# Substitutions in a nanobody against a VHS domain-containing protein

The target is a VHS domain-containing protein from Rodentolepis nana.

Target sequence: MEICDALGETDEGPRDAIRAIRKRLTSSAGKDHISIWYTLILIEACLKNCGRRFQAQVANRDFLHDLIKVLLPKHNPPIQLQTKILYMIKVRFPIFF

Starting nanobody, numbered sequentially along the chain: EVQLVESGGGLVQAGGSLRLSCAASGFTSSVIASTWYRQAPGKEREWVAAIILGGVIDYADSVKGRFTISRDNSKNTVYLQMNSLKPEDTAVYYCNVEDLTDDGEITSYWGQGTQVTVSS

Predicted starting complex, target first:
Amino acid sequence: MEICDALGETDEGPRDAIRAIRKRLTSSAGKDHISIWYTLILIEACLKNCGRRFQAQVANRDFLHDLIKVLLPKHNPPIQLQTKILYMIKVRFPIFF
Amino acid sequence: EVQLVESGGGLVQAGGSLRLSCAASGFTSSVIASTWYRQAPGKEREWVAAIILGGVIDYADSVKGRFTISRDNSKNTVYLQMNSLKPEDTAVYYCNVEDLTDDGEITSYWGQGTQVTVSS
């Protein structure tokens, strides 16, 4: 709930949040997988507790591609991180599976 | 039963081309990643090219622009088109396929490898 309150406090709201999330994913892949892990937890919390505008941003093709790119072998992602990402994609985009 | 069969290796002169194939049987629609690795004598196995979920593709810097990975879902086959080959590309090339089981586990399968030799 605190996360959604912080998103609602910004003038630009969910769009700024998604832009920041995407930047963290792309900059941390292969470098700081702990930061990526907590970013995924934030995304799930926002999906459960925030409005449809945030949900629409997560369904965005560009965001999905940034998330999938974390799985690239060059980043050597830990298996736990891979499983979490794949599960999130499977739940939200089952057509990929 | 899952089987991976690699083919297409051989001897070629520098500047030449080869096309490697990795034919998979026993599963198709749950494959999340198909990756080519290579191992030269006395070296560690290294990542070369990958095609993963959603059709996302990437290459190691040493082969970018020369190698192209692709997948034919109708044949359950992954290809590696290798152009402008150099002696340093000489290695055994291995196909790796990762599958996500219904239980949420990632299972990895490897082929036996195919030798690529590039003469100068």

Every structure here is predicted, and every verdict on binding comes from computed assessments of those interfaces rather than from measurement.

## Trial 1: Ala50Leu

Q: The starting nanobody is the parent, meaning the best design so far. How does it respond to Ala50Leu in CDR2?

A: The substitution is predicted to diminish binding sharply and is dropped. Ala50 rests against the target's Pro73, whereas the leucine variant cannot be placed reliably on the target. There is probably room for alanine's methyl group beside the rigid proline ring, but little more.

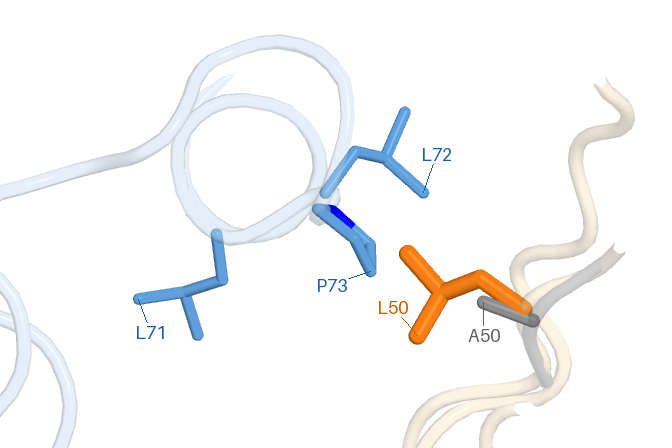
Ala50Leu, laid onto the parent's pose, near target Leu71, Leu72 and Pro73, with the old side chain gray, the new one orange and target residues blue. These views use one predicted model apiece and draw its polar contacts as dashes; the text goes by what most predictions agree on, which may be fewer bonds.

## Trial 2: Ile106Trp

Q: What does Ile106Trp in CDR3 do?

A: The variant ranks far lower, so the parent stands. Ile106 sits against the helical target residues Ile79, Gln82 and Leu86. With tryptophan the predicted arrangement becomes uncertain, suggesting that a broad double ring cannot settle where the compact isoleucine does.

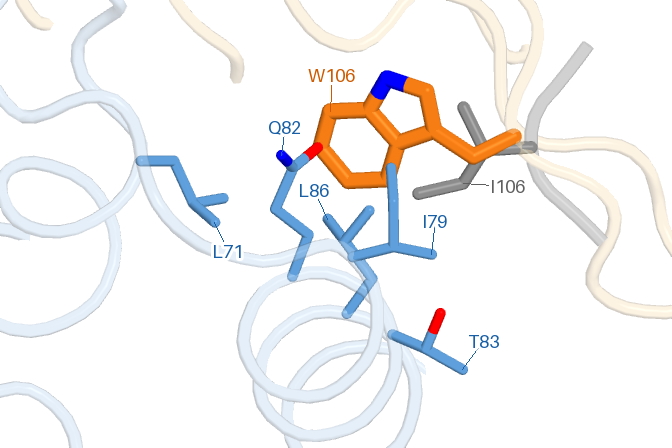
Ile106Trp with target Leu71, Ile79, Gln82, Thr83 and Leu86.

## Trial 3: Ile106Phe

Q: How does a smaller aromatic residue, introduced by Ile106Phe, compare with the parent?

A: It is predicted to bind more weakly, though the loss is less severe than with tryptophan. Again, no dependable model shows what replaces isoleucine's contacts with target Ile79, Gln82 and Leu86. The patch seems to prefer an aliphatic side chain to either ring, and Ile106 stays.

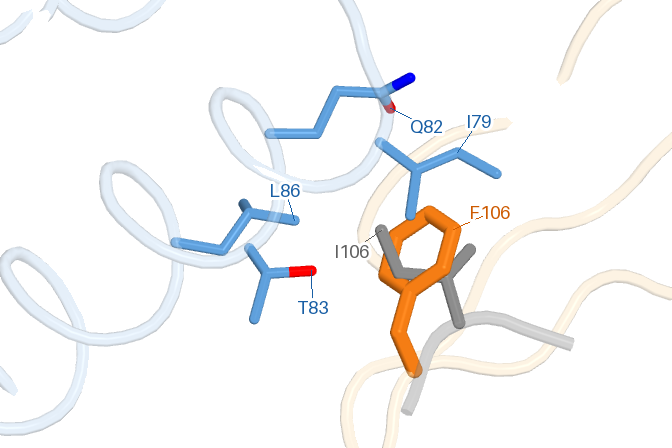
Ile106Phe with target Ile79, Gln82, Thr83 and Leu86.

## Trial 4: Ile32Leu

Q: What follows from Ile32Leu, an exchange of isomers in CDR1?

A: The modelled interaction gets much weaker, and Ile32 is retained. It leans on target Leu86, while the variant's position is unresolved. The two side chains have the same volume, so the lost contact is hard to explain. Isoleucine's branch next to the backbone may help shape the loop.

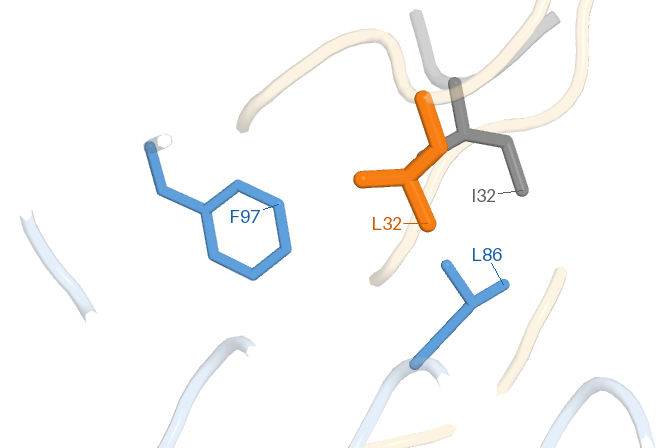
Ile32Leu with target Leu86 and Phe97.

## Trial 5: Ile52Trp

Q: How does the nanobody fare with Ile52Trp in CDR2?

A: It is predicted to bind far more weakly, leaving the parent unchanged. Ile52 nestles among the target's Ile68, Leu71 and Leu72, and no trustworthy complex emerges with tryptophan. This surface is hydrophobic, but the large indole ring probably exceeds the space available.

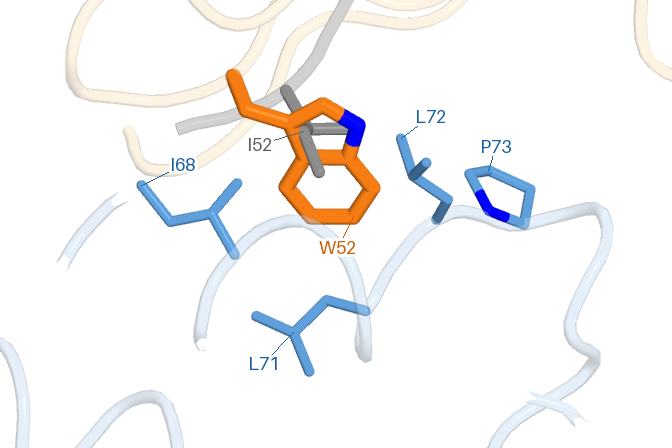
Ile52Trp with target Ile68, Leu71, Leu72 and Pro73.

## Trial 6: Leu53Phe

Q: What is the effect of Leu53Phe, one position further along CDR2?

A: This variant ranks much lower and is set aside. Leu53 meets a hydrophobic cluster of target Ile68, Ile89, Phe96 and Phe97. Aromatic neighbours might seem to suit phenylalanine, yet the variant has no reliable placement. A flat, rigid ring may fit the space less well than a branched chain.

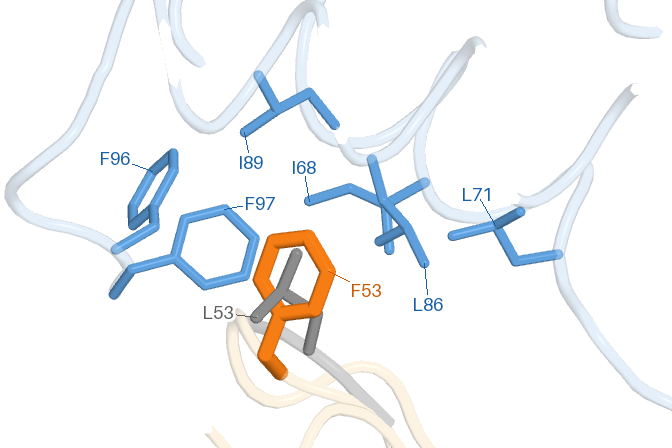
Leu53Phe with target Ile68, Leu71, Leu86, Ile89, Phe96 and Phe97.

## Trial 7: Gly104Asn

Q: What happens when Gly104Asn adds a side chain in CDR3?

A: The substitution is predicted to boost binding, and the variant becomes the parent. Gly104 only grazes target Thr83, while asparagine also brushes Tyr87 and Lys90. Its neutral amide plausibly suits this polar patch, although such light contacts explain the gain only in part.

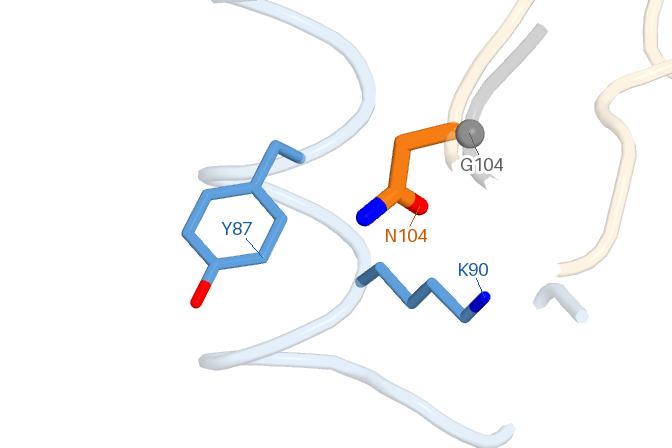
Gly104Asn with target Tyr87 and Lys90.

## Trial 8: Val56Leu

Q: How does Val56Leu in CDR2 affect the parent carrying Asn104?

A: The modelled interaction gets weaker, so Val56 remains. Valine contacts target Ile68 in this parent, and the longer leucine reaches His65 and Lys69 as well. The contacts do not account for the decline, which shows that touching more of the target need not improve a design.

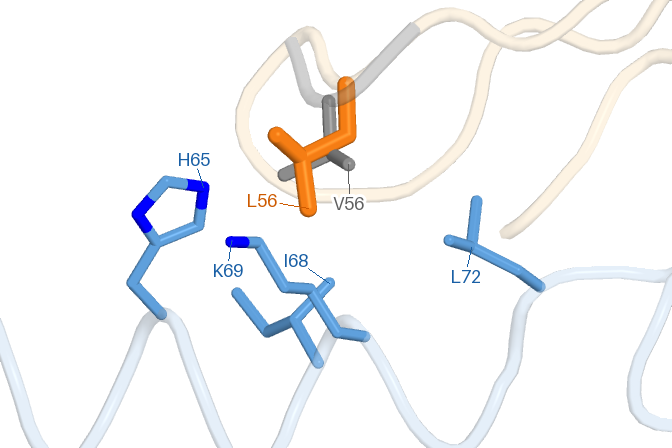
Val56Leu with target His65, Ile68, Lys69 and Leu72.

## Trial 9: Ile52Leu

Q: What comes of the isomer exchange Ile52Leu in CDR2?

A: The variant is predicted to bind more tightly and takes over as parent. Leucine keeps the same target partners, Ile68, Leu71 and Leu72. Nearby, the backbone of binder Gly54 gains a hydrogen bond to target His65, while binder Leu53 loses contact with target Ile89 and Phe96. Moving the branch point probably lets the loop settle differently without the bulk that tryptophan brings.

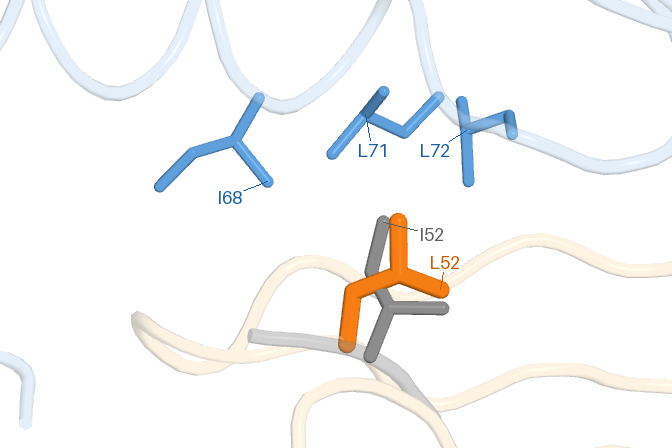
Ile52Leu with target Ile68, Leu71 and Leu72.

## Trial 10: Gly54Tyr

Q: With Leu52 and Asn104 in place, what does Gly54Tyr in CDR2 do?

A: Predicted binding is about the same, and the substitution is not adopted. Tyrosine preserves glycine's backbone hydrogen bond to target His65, lies against Leu64, Ile68 and Phe96, and hydrogen bonds to the Phe96 backbone. Meanwhile, binder Ile32 loses touch with target Phe97. That loss, or the cost of taking a hydroxyl out of water, may cancel the added packing.

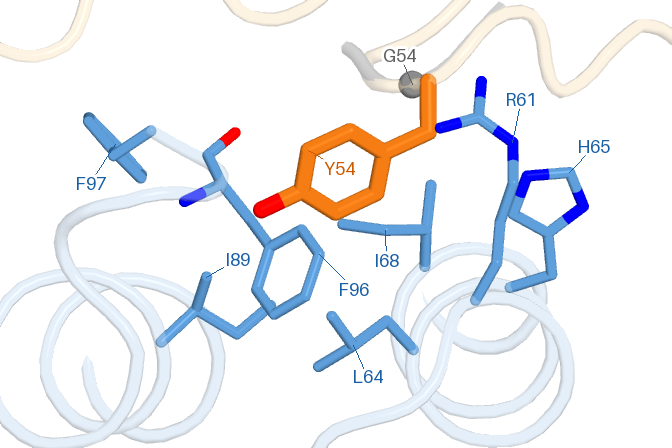
Gly54Tyr with target Arg61, Leu64, His65, Ile68, Ile89, Phe96 and Phe97.

## Trial 11: Asn104Asp

Q: What does a negative charge in CDR3, from Asn104Asp, change?

A: It is predicted to diminish binding, so Asn104 is kept. In the current parent, asparagine rests on target Tyr87 and hydrogen bonds to Lys90. Aspartate forms a salt bridge with Lys90 but gives up Tyr87, and binder Leu53 shifts from target Phe97 to Phe96. The charge pair may not repay the lost packing and the cost of shedding water from a carboxylate.

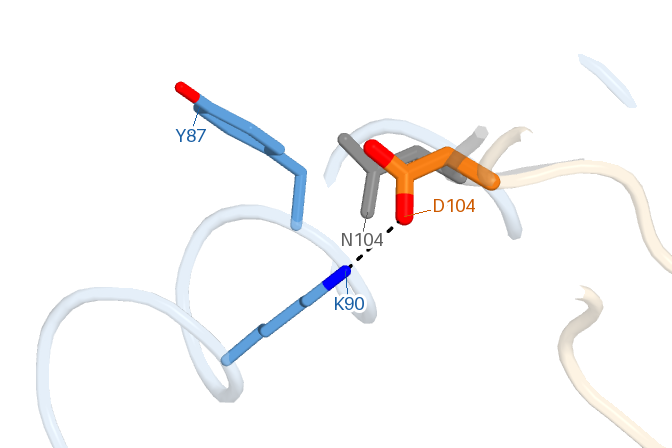
Asn104Asp with target Tyr87 and Lys90.

## Trial 12: Leu53Ile

Q: How does Leu53Ile in CDR2 compare with the parent?

A: The two rank about level, and Leu53 stays. Leucine contacts target Ile68 and Phe97, and isoleucine keeps both while adding Ile89. This site apparently accepts either branching pattern in an aliphatic side chain of this size.

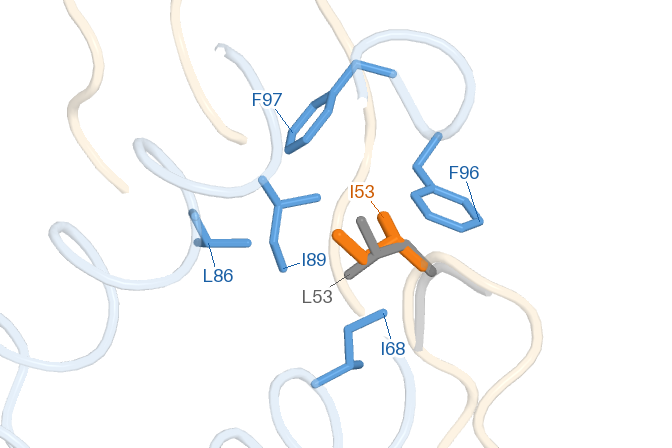
Leu53Ile with target Ile68, Leu86, Ile89, Phe96 and Phe97.

## Trial 13: Gly54Phe

Q: What is the result of Gly54Phe in CDR2?

A: The modelled interaction gets stronger, making this the new parent. The backbone hydrogen bond to target His65 persists, and the ring packs against Leu64, His65, Ile68, Ile89 and Phe96, a surface that glycine has no side chain to cover. Since tyrosine brings no net gain here, this largely hydrophobic site seems to favor a ring without a hydroxyl.

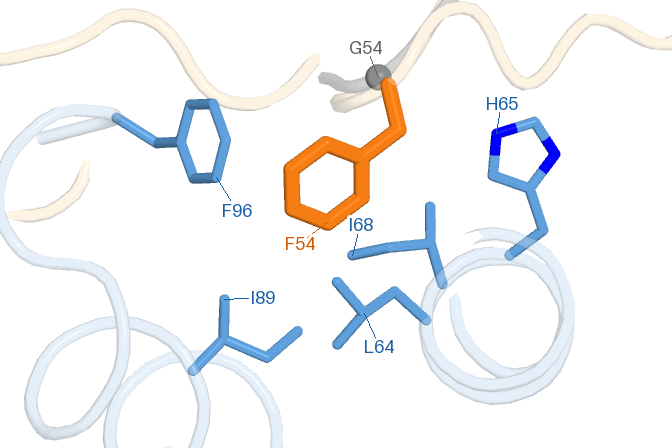
Gly54Phe with target Leu64, His65, Ile68, Ile89 and Phe96.

## Trial 14: Leu53Tyr

Q: Next to the newly adopted Phe54, how does Leu53Tyr fare?

A: The variant is predicted to bind much more weakly and is discarded. Leucine's contacts with target Ile68 and Phe97 give way to a tyrosine contact with Leu86, which binder Ile32 no longer touches. Binder Phe54 leaves target Leu64 and His65, and both it and binder Val31 meet target Phe97. The ring appears to push its neighbours out of their favored positions.

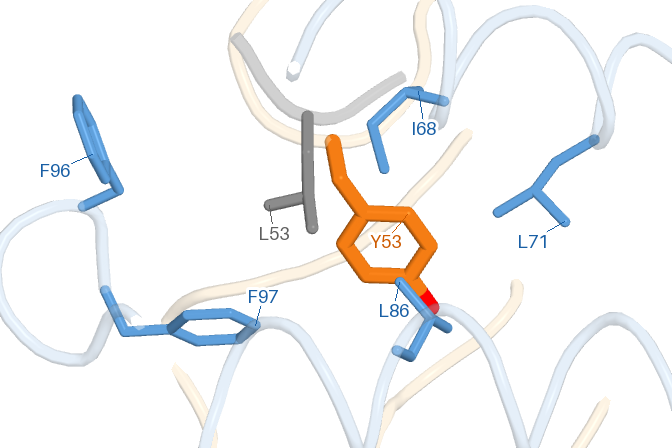
Leu53Tyr with target Ile68, Leu71, Leu86, Phe96 and Phe97.

## Trial 15: Leu53His

Q: What happens with a smaller ring at this position, through Leu53His?

A: The design ranks far below the parent, which keeps Leu53. Leucine's packing with target Ile68 and Phe97 has no clear counterpart, because the variant cannot be positioned with confidence. Histidine is both flat and polar, probably a poor match for this greasy site.

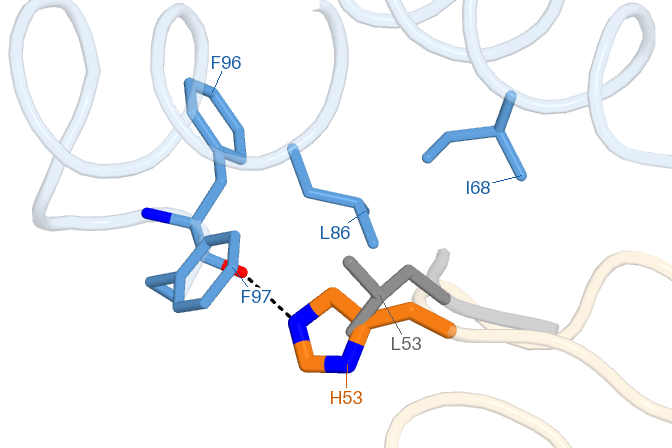
Leu53His with target Ile68, Leu86, Phe96 and Phe97.

## Trial 16: Asp102Glu

Q: What does lengthening an acidic CDR3 residue with Asp102Glu do?

A: The modelled interaction is essentially unchanged, and the parent stands. Aspartate and glutamate both only skim target Lys90. The extra methylene group produces no salt bridge, suggesting that this position lies at the fringe of the interface.

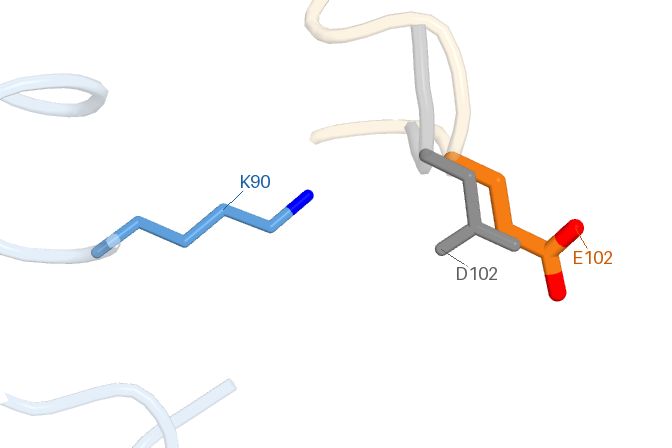
Asp102Glu with target Lys90.

## Trial 17: Thr101Tyr

Q: How does the design respond to Thr101Tyr in CDR3?

A: The substitution is predicted to diminish binding and is not carried forward. The backbone of Thr101 hydrogen bonds to target Lys90, whereas tyrosine makes only marginal contact. Binder Asn104 loses its hydrogen bond to that lysine too. A side chain can influence backbone contacts, here probably by changing how the loop sits.

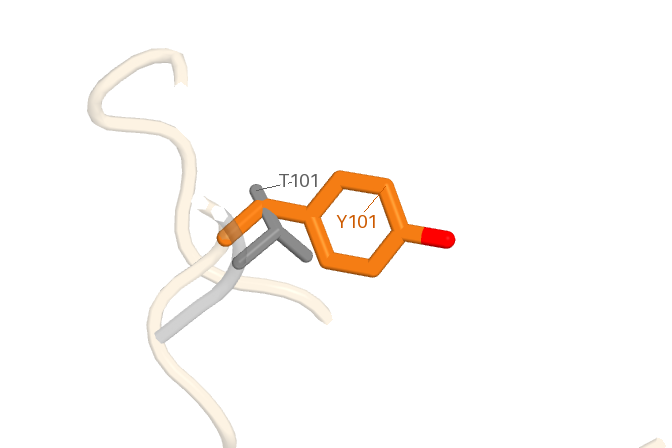
Thr101Tyr, with no target residue close enough to be drawn.

## Trial 18: Leu53Arg

Q: What is the effect of a long, charged side chain in CDR2, from Leu53Arg?

A: The modelled interaction gets far weaker, so Leu53 remains. Arginine keeps leucine's contact with target Phe97 but loses Ile68, and binder Phe54 parts from target Leu64. Its length and charge are likely to be awkward in this hydrophobic cluster.

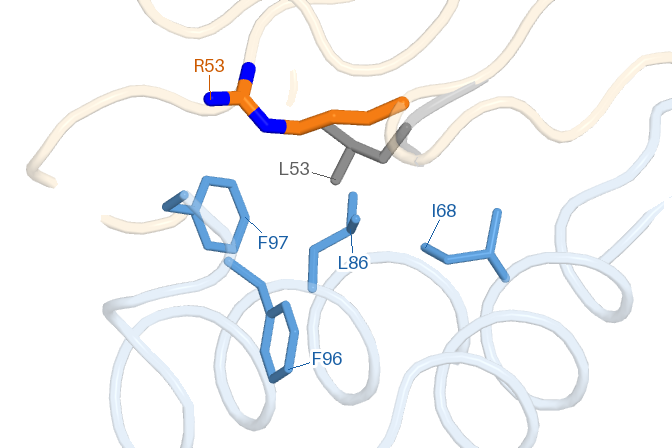
Leu53Arg with target Ile68, Leu86, Phe96 and Phe97.

## Trial 19: Asp102Arg

Q: What follows when Asp102Arg reverses a charge in CDR3?

A: The variant ranks about level with the parent, and Asp102 is retained. Like aspartate, arginine makes only glancing contact with target Lys90. Together with the glutamate result, this suggests that charge matters little here, despite the nearby lysine.

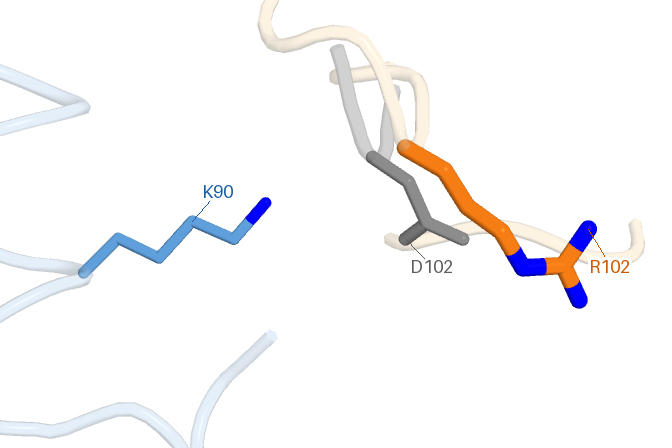
Asp102Arg with target Lys90.

## The resulting design

The best design overall carries Ile52Leu, Gly54Phe and Gly104Asn. It ranks far higher than the starting nanobody, although its predicted interface is only moderately confident.

Final sequence: EVQLVESGGGLVQAGGSLRLSCAASGFTSSVIASTWYRQAPGKEREWVAAILLFGVIDYADSVKGRFTISRDNSKNTVYLQMNSLKPEDTAVYYCNVEDLTDDNEITSYWGQGTQVTVSS

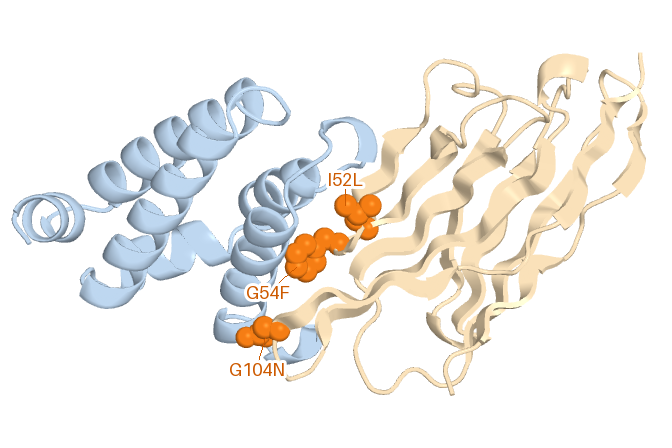
The whole final complex, with the target pale blue, the binder pale orange and the side chains that differ from the start as orange spheres.

## What this target wants from a binder

The predictions favor closely fitted hydrophobic side chains in CDR2, against a mostly helical target surface. Binder position 52 does best with leucine against target Ile68, Leu71 and Leu72. Position 53 takes leucine or isoleucine beside target Ile68 and Phe97. Position 54 has room for a ring, preferably phenylalanine, which covers target Leu64, His65, Ile68, Ile89 and Phe96.

Around this core, the models favor keeping Ala50 against target Pro73, Val56 by target Ile68, and Ile32 and Ile106 against target Leu86. Binder Ser30, Trp47, Asp58 and Leu100 also make contacts, including a salt bridge from Asp58 to target Lys74, but their importance is untested. In CDR3, Thr101 and a neutral Asn104 are preferred, both hydrogen bonding to target Lys90, while position 102 tolerates either charge.

The predictions argue against leucine at binder positions 32, 50 and 56, tryptophan at 52, aromatic residues at 53 and 106, arginine at 53, tyrosine at 101 and aspartate at 104.